Side-chain substitutions in a minibinder against a peptidase M48 domain-containing protein

A binder at this site faces a mixed surface: aromatic and aliphatic side chains on the target's helices, with lysine and arginine nearby. Covering nonpolar groups is generally favorable, but charged groups pay a price for giving up water, and a small helical protein has to accommodate both. The target was a peptidase M48 domain-containing protein from Flavobacteriaceae. All structures and binding outcomes described here were computed, not measured.

Target sequence: MKCLIAFILMSFTFMHAQHTIPEIIEKETLKALSYYPELKDTKIELRFKKNIKKSTMQARPSFASFFRSRKNRSYLILISETFKISDTTFLTKDIPSDILIGWIGHELGHIMDYQNRDKLNLIWFGIKYLLSDNHIVEAERAADGFAVKHGMEDYILKTKDFILNHAKITPTYKDRIKRYYLSPEEIMEMVKERDALLAN

Starting binder sequence: DNEEDRKKLKILKKIIKKLIKEVKEKKSIKLLILLREAMLAFTITILRITPPEKRKKVAKKYLKKTKETITKLAKEMQ

This is the structural model for those sequences.
Amino acid sequence: MKCLIAFILMSFTFMHAQHTIPEIIEKETLKALSYYPELKDTKIELRFKKNIKKSTMQARPSFASFFRSRKNRSYLILISETFKISDTTFLTKDIPSDILIGWIGHELGHIMDYQNRDKLNLIWFGIKYLLSDNHIVEAERAADGFAVKHGMEDYILKTKDFILNHAKITPTYKDRIKRYYLSPEEIMEMVKERDALLAN
Amino acid sequence: DNEEDRKKLKILKKIIKKLIKEVKEKKSIKLLILLREAMLAFTITILRITPPEKRKKVAKKYLKKTKETITKLAKEMQ
């Protein structure tokens, strides 16, 4: 019994060895990761960048993944040191923990999507994403869908509420968020469908 | 950010040049597949540093170049 318990604790340590996480967001990142058991052995690095154009966080396959097998893929979540909601600039360290957990959970939803794609499909997905608003909408909605499927709906709703109800947010910015991401109503429909499947 | 992607383009250009030579020399289907993947990776990387309004034109250029290169080499292997 004592040896099995020690082995289980050592296994937790090895789980975190696959993830590279800046200390300042470690608690929130580990919380988000706890919703995705499929990613326990997936190499994921979160890395701060001074500026990320038009985005706060971006999940992508690492550059090295183009030269590796599918099972040896690694992923990068780029995180802006600052981010903008409409005209307001925030420091990422000042974002409430629940909002940050939801944001990270959304990006982990992208990685779940990427894991389902072979290399050629994933490369084409990346090209389409850069070329077409319709492909952005489809991809961002899929990421929210994976997060909801993994039980993160409350975090996703809190993050969305934080963004949509910020006092200085313009109507144009609100329309962009509503266009690209699942609405609260759509999220609750997905929760109902998931719960119906699990009851069976 | 652009500087990191420009370094990646330089690396990919060298890899693509070497792969073209090795596909011609070895006539390997696996190397031809790898060449296609490297050329598409080049396309993603250059699109990231391309202004959004020019991306469709740049993508068309590099996707055409990829198709032509792969088709030509595939014919030479038969």
């Amino acid at each position: 019994m004592k040896c099995l318990i020690a082995f289980i604790l050592m296994s937790f340590t090895f789980m975190h060895a696959q993830h590279t996480i800046p200390e300042i967001i470690e608690k929130e990142t580990l919380k988000a990761l706890s919703y995705y058991p499929e990613l326990k052995d997936t190499k994921i690095e979160l890395r701060f960048k001074k500026n990320i154009k038009k985005s706060t966080m971006q999940a992508r396959p690492s550059f090295a993944s183009f030269f590796r097998s599918r099972k040896n893929r690694s992923y990068l979540i780029l995180i802006s040191e600052t981010f903008k909601i409409s005209d307001t600039t925030f420091l990422t360290k000042d974002i409430p923990s629940d909002i940050l957990i939801g944001w990270i959970g959304h990006e982990l939803g992208h990685i779940m999507d990427y894991q389902n794609r072979d290399k050629l499909n994933l490369i084409w997905f990346g090209i389409k994403y850069l070329l077409s608003d319709n492909h952005i909408v489809e991809a961002e909605r899929a990421a929210d869908g994976f997060a909801v499927k993994h039980g993160m709906e409350d975090y996703i709703l809190k993050t969305k509420d934080f963004i949509l109800n910020h006092a200085k947010i313009t109507p144009t910015y609100k329309d962009r968020i509503k266009r690209y991401y699942l609405s609260p109503e759509e999220i609750m429909e997905m929760v109902k469908e998931r719960d119906a499947l699990l009851a069976n | 950010d652009n500087e990191e992607d420009r370094k990646k383009l330089k690396i990919l250009k060298k890899i693509i040049k070497k792969l073209i030579k090795e596909v011609k020399e070895k006539k390997s289907i696996k190397l031809l597949i790898l060449l296609r993947e490297a050329m598409l990776a080049f396309t993603i990387t250059i699109l990231r540093i391309t202004p959004p309004e020019k991306r469709k034109k740049v993508a068309k250029k590099y996707l055409k170049k990829t198709k032509e290169t792969i088709t030509k080499l595939a014919k030479e292997m038969q």

In the starting model, the binder's first helix lay against target F63 and F67, and its E4 formed salt bridges with target R47 and K49. The second helix reached target R60, F66, K119, L120, I127 and L131, while the third met target W124 and L131.

Trial 1 made the substitution R55Y in the third helix, and predicted affinity decreased. The arginine had only grazed target L130 and L131, and the tyrosine variant could not be placed on the target with confidence. So light an original contact does little to explain the loss. The starting design was retained.

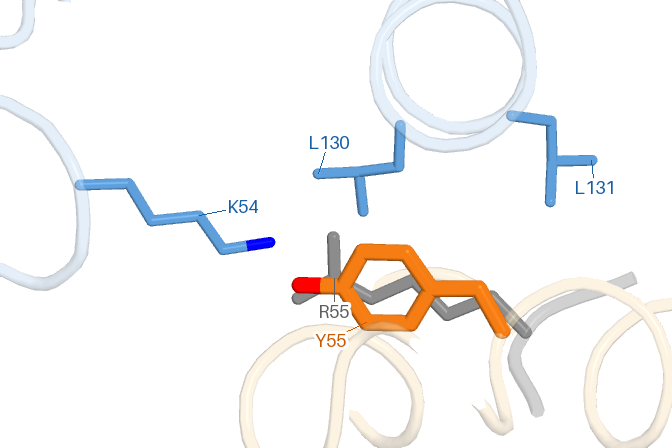
R55Y near target K54, L130 and L131, with the old side chain in gray, the new one in orange and target residues in blue. In every panel, a dashed line is a polar contact in that particular model; the text goes by what most predictions agree on, which may be fewer bonds.

Trial 2, L47V in the second helix, brought a large decrease in predicted affinity. The leucine had rested against target L131, whereas valine gave no reliable binding geometry. Valine is shorter and less suited to a helix, so lost reach or a less stable helix could be responsible. L47 stayed.

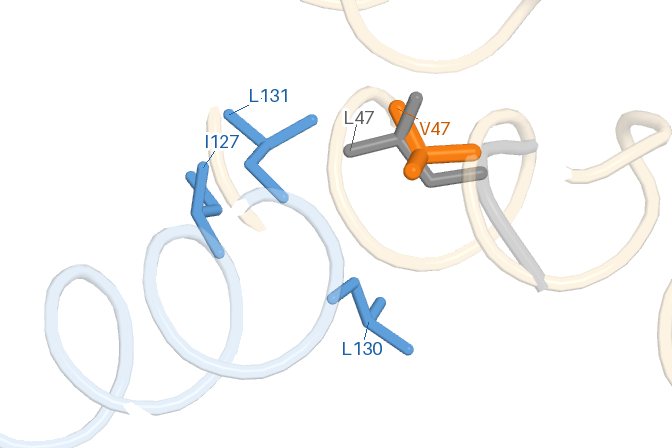
L47V laid onto the earlier design's pose, with target I127, L130 and L131.

With L34R in trial 3, predicted affinity increased greatly. Neither side chain at this second-helix position held a steady contact with the target, although binder R48 gained packing against target L130. An indirect effect is possible, but the contacts do not account for so large a gain. The variant became the best design so far.

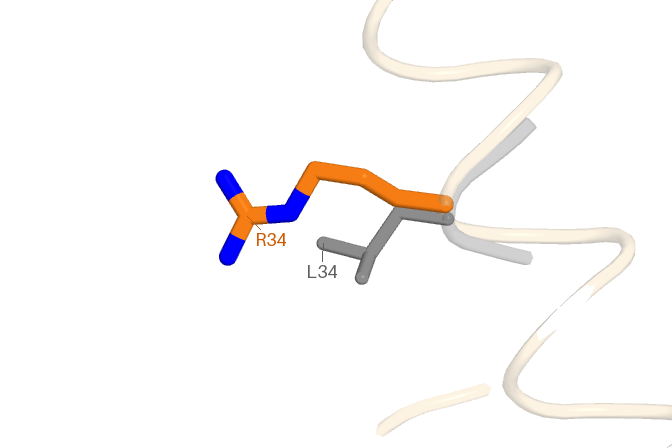
L34R, with no target residue close enough to be drawn.

Trial 4 added E37K to that design, and predicted affinity decreased. From the second helix, the glutamate had touched target K119 and I123 and formed a salt bridge with K119. Lysine kept only the packing against K119. Turning an attractive charge pair into a repulsive one is the likely cost, and E37 was kept.

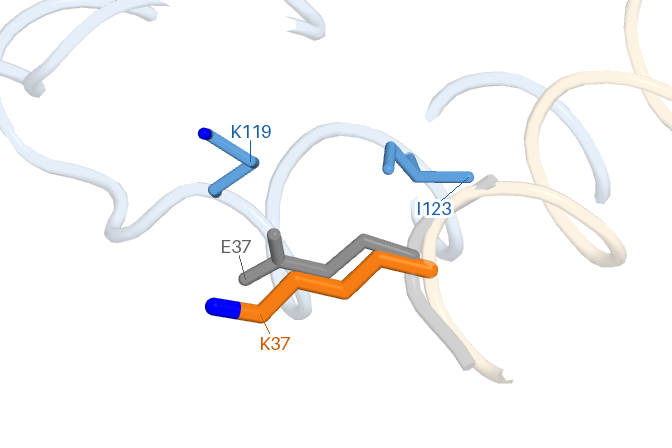
E37K beside target K119 and I123.

In trial 5, K8H increased predicted affinity. This first-helix lysine had lain against target F63 with its positive charge close to target R60. Histidine preserved the F63 contact without that like-charge pairing. Its mostly neutral ring probably suits a spot between an aromatic residue and an arginine. K8H was carried forward with L34R.

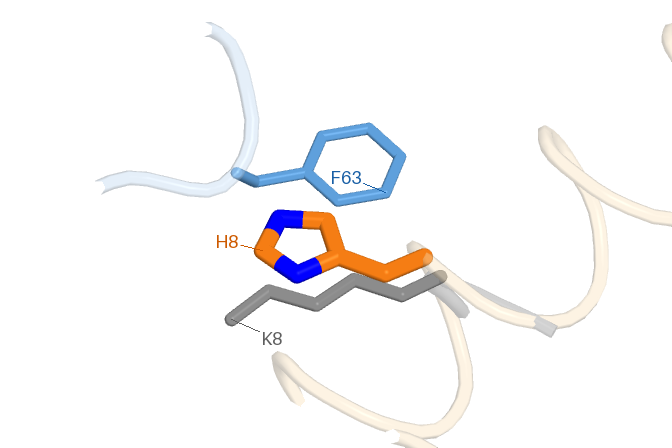
K8H beside target F63.

Trial 6 combined R36L+I44H in the second helix, and predicted affinity increased. Binder R36 had only brushed target L120, whereas leucine packed against it, a natural nonpolar match. Binder H44 kept the isoleucine's contacts with target G126 and I127 and added L130. Elsewhere, binder E37, A38 and A41 picked up target L120, F66 and I123, respectively, while binder L12 lost target F67 and E37 lost its salt bridge to target K119.

Broader nonpolar packing may have outweighed those losses, but the gain cannot be assigned to either substitution alone. Both joined the best design so far, which now carried K8H+L34R+R36L+I44H.

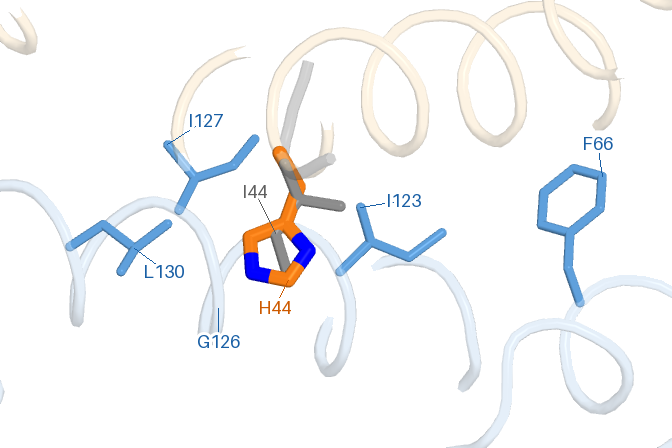
I44H among target F66, I123, G126, I127 and L130.

I15W, in trial 7, left predicted affinity about the same. Tryptophan met target F67 from the first helix, as isoleucine had, and binder R48 lost its packing against target R60. The larger ring found no additional partner and was not adopted.

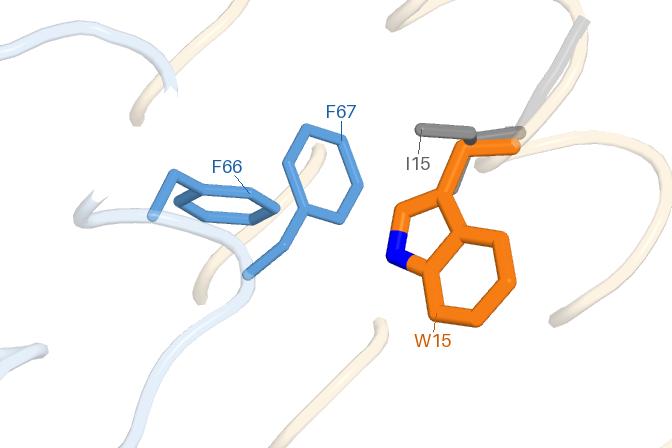
I15W near target F66 and F67.

Trial 8 introduced L40K, and predicted affinity decreased sharply. The leucine, in the second helix, had sat against target I127, and the lysine variant had no dependable docked arrangement. A charge here would presumably have to shed water against a hydrocarbon surface that offers nothing in return. Leucine was retained.

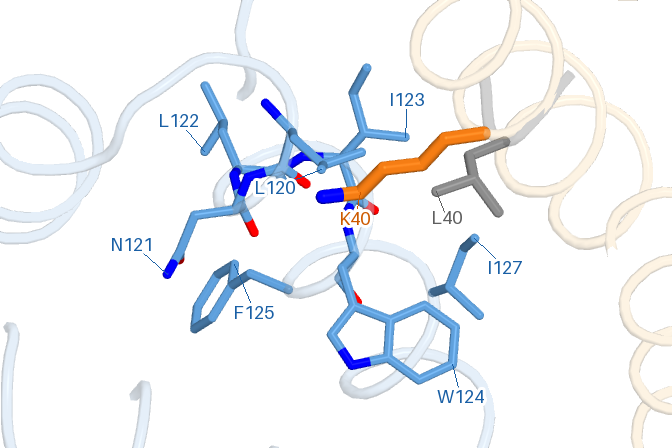
L40K laid onto the earlier design's pose, with target residues including L120, I123, W124 and I127.

Trial 9 was the reversion R34L, which made little difference to predicted affinity. In the best design so far, binder R34 packed against target F66 and hydrogen-bonded to its backbone, while lying near the like charge of target K119. Leucine only skimmed F66. The arginine's favorable and unfavorable interactions may have roughly cancelled, and its benefit in trial 3 apparently depended on the rest of the sequence. R34 remained.

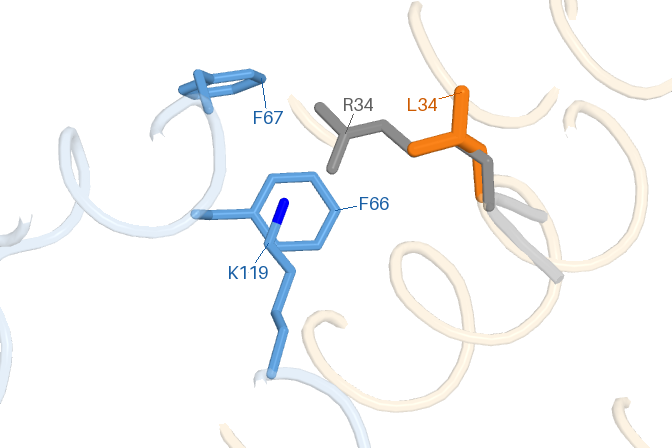
R34L near target F66, F67 and K119.

The pair H8D+L36A in trial 10 decreased predicted affinity. Aspartate still touched target F63, as histidine had, but alanine scarcely reached the leucine's partner, target L120. Either the diminished packing or a carboxylate beside an aromatic ring could have hurt, and this trial did not separate them. Neither was kept.

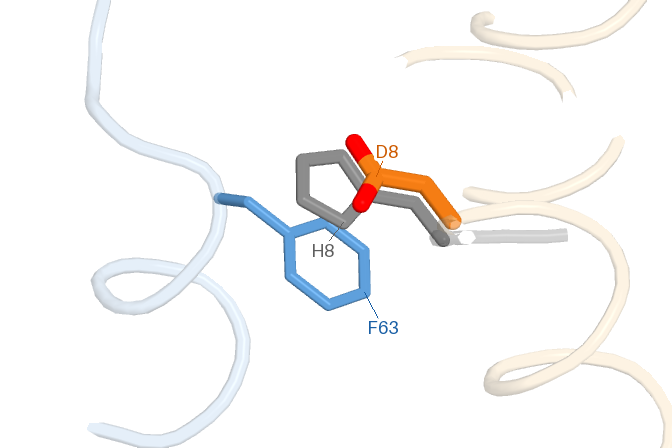
H8D beside target F63.

After R34P in trial 11, predicted affinity was essentially unchanged. Proline had no persistent target contact, giving up both the interactions with target F66 and the proximity to target K119. That a residue usually disruptive to helices was tolerated suggests that little depended on this position in this background. It was not carried forward.

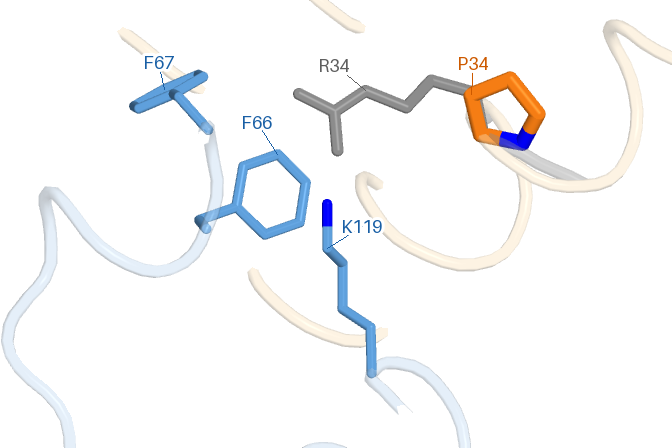
R34P near target F66, F67 and K119.

Trial 12 made H44Y, and predicted affinity held level. Tyrosine retained the histidine's contacts with target G126, I127 and L130 and also reached F66. Binder L12 regained target F67, but binder A38 lost target F66 and binder A41 lost target I123. The packing seems to have been redistributed without net benefit, and H44 stayed.

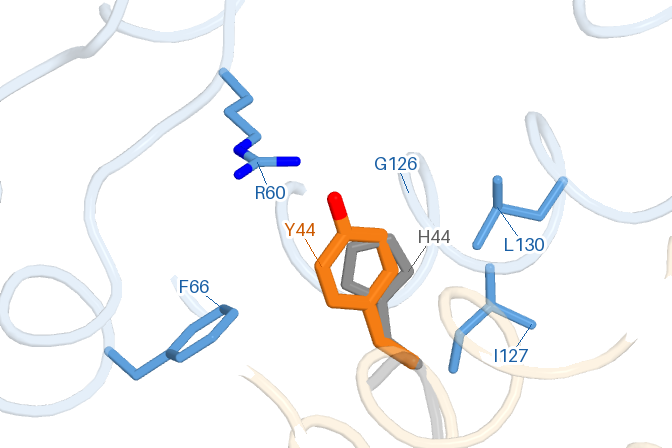
H44Y among target R60, F66, G126, I127 and L130.

R34D in trial 13 produced no appreciable change in predicted affinity. Aspartate lost the arginine's hold on target F66 and, despite its opposite charge, formed no steady pair with target K119. Nonpolar, cyclic and acidic replacements had now all matched arginine, which argues against a specific requirement here. R34 was left in place.

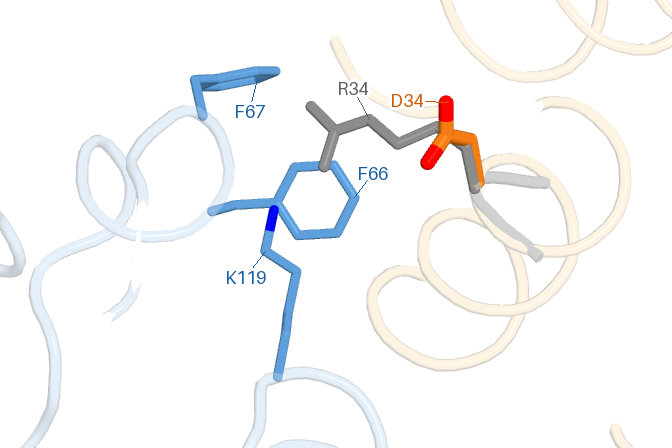
R34D near target F66, F67 and K119.

In trial 14, A38I left predicted affinity much as it was. This second-helix alanine had touched target F66, and isoleucine touched F67 instead. Meanwhile, binder A41 lost target I123 and binder H44 lost target L130. The added bulk apparently traded contacts without improving the fit, so alanine remained.

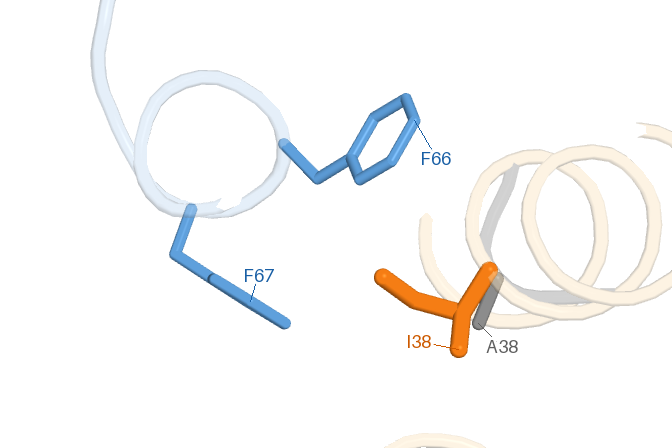
A38I beside target F66 and F67.

Trial 15 placed K56Q in the third helix, with no real shift in predicted affinity. Lysine had made only glancing contact with target L131, while glutamine hydrogen-bonded to that residue's backbone. Such a bond may merely replace one to water. The substitution was not kept.

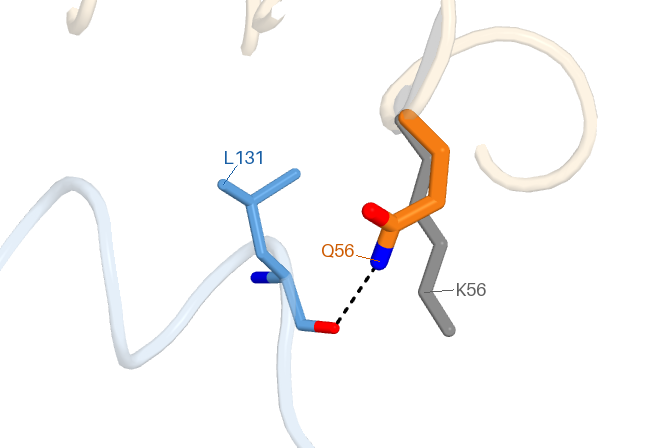
K56Q beside target L131.

With I11V+R55E in trial 16, predicted affinity stayed about level. Valine preserved the first-helix contact with target F63. At binder position 55, the arginine's packing against target L130 gave way to glutamate salt bridges with target K53 and K54. Binder L47, R48 and T50 gained backbone hydrogen bonds to target K53, and binder A38 lost target F66. Desolvation or the smaller valine might have offset the new polar interactions, but neither substitution was tested alone, and neither was adopted.

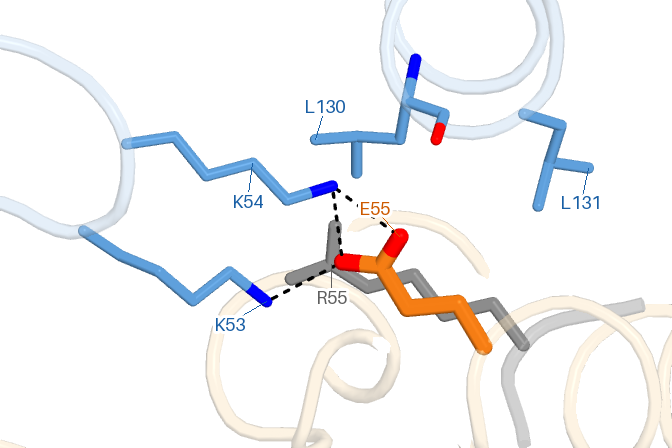
R55E with target K53, K54, L130 and L131.

Trial 17 paired L12M+A41M, and predicted affinity was effectively the same. In the first helix, M12 kept the leucine's contacts with target F63 and F66, and in the second, M41 kept the alanine's with target F66 and I123. The flexible methionines seem to have fitted without finding new partners, and the pair was set aside.

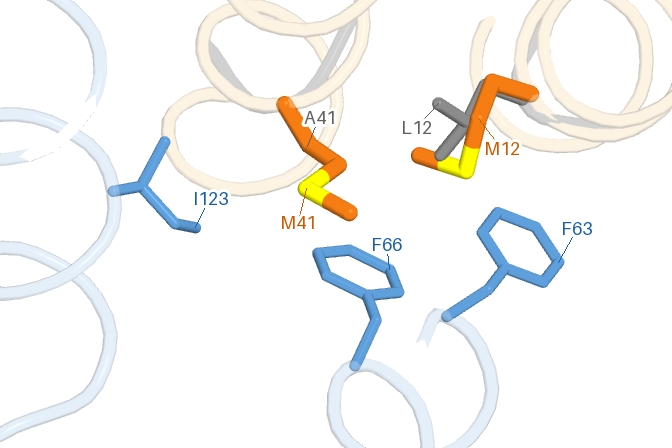
L12M+A41M with target F63, F66 and I123.

The best design overall was the variant from trial 6, carrying K8H+L34R+R36L+I44H. Its predicted affinity was far higher than that of the start, and its interface was modelled with confidence.

Final binder sequence: DNEEDRKHLKILKKIIKKLIKEVKEKKSIKLLIRLLEAMLAFTHTILRITPPEKRKKVAKKYLKKTKETITKLAKEMQ

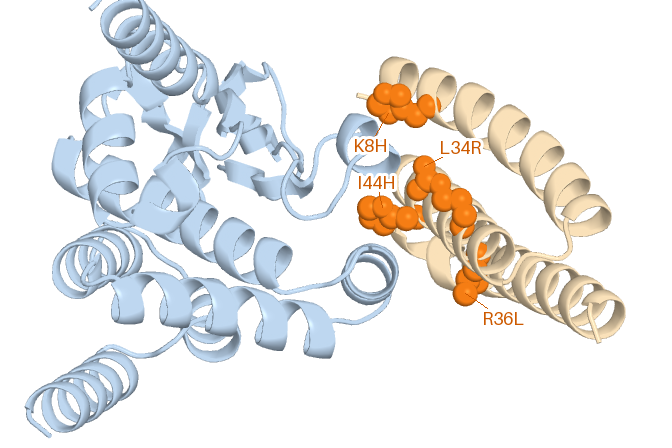
The whole final complex, with the target in pale blue, the binder in pale orange and the side chains that differ from the start as orange spheres.

For this target, the predictions favor a largely nonpolar face centered on the binder's second helix. The clearest preferences are for leucine at binder positions 40 and 47, against target I127 and L131. Leucine at 36, against target L120, and histidine at 44, over target G126, I127 and L130, are supported as a pair, with tyrosine serving equally at 44. Near the target's positive charges, the predictions prefer histidine to lysine at binder position 8, by target F63 and R60, and glutamate to lysine at 37, by target K119.

Nonpolar side chains at binder positions 11, 12, 15, 38 and 41 cover target F63, F66 and F67, and the larger ones tried brought no predicted advantage. Nor did added polar contacts from the third helix, and position 34 accepted very different residues once the other substitutions were present. The binder changes that the predictions argue against are lysine at 40 or 37, valine at 47, tyrosine at 55, and aspartate at 8 combined with alanine at 36.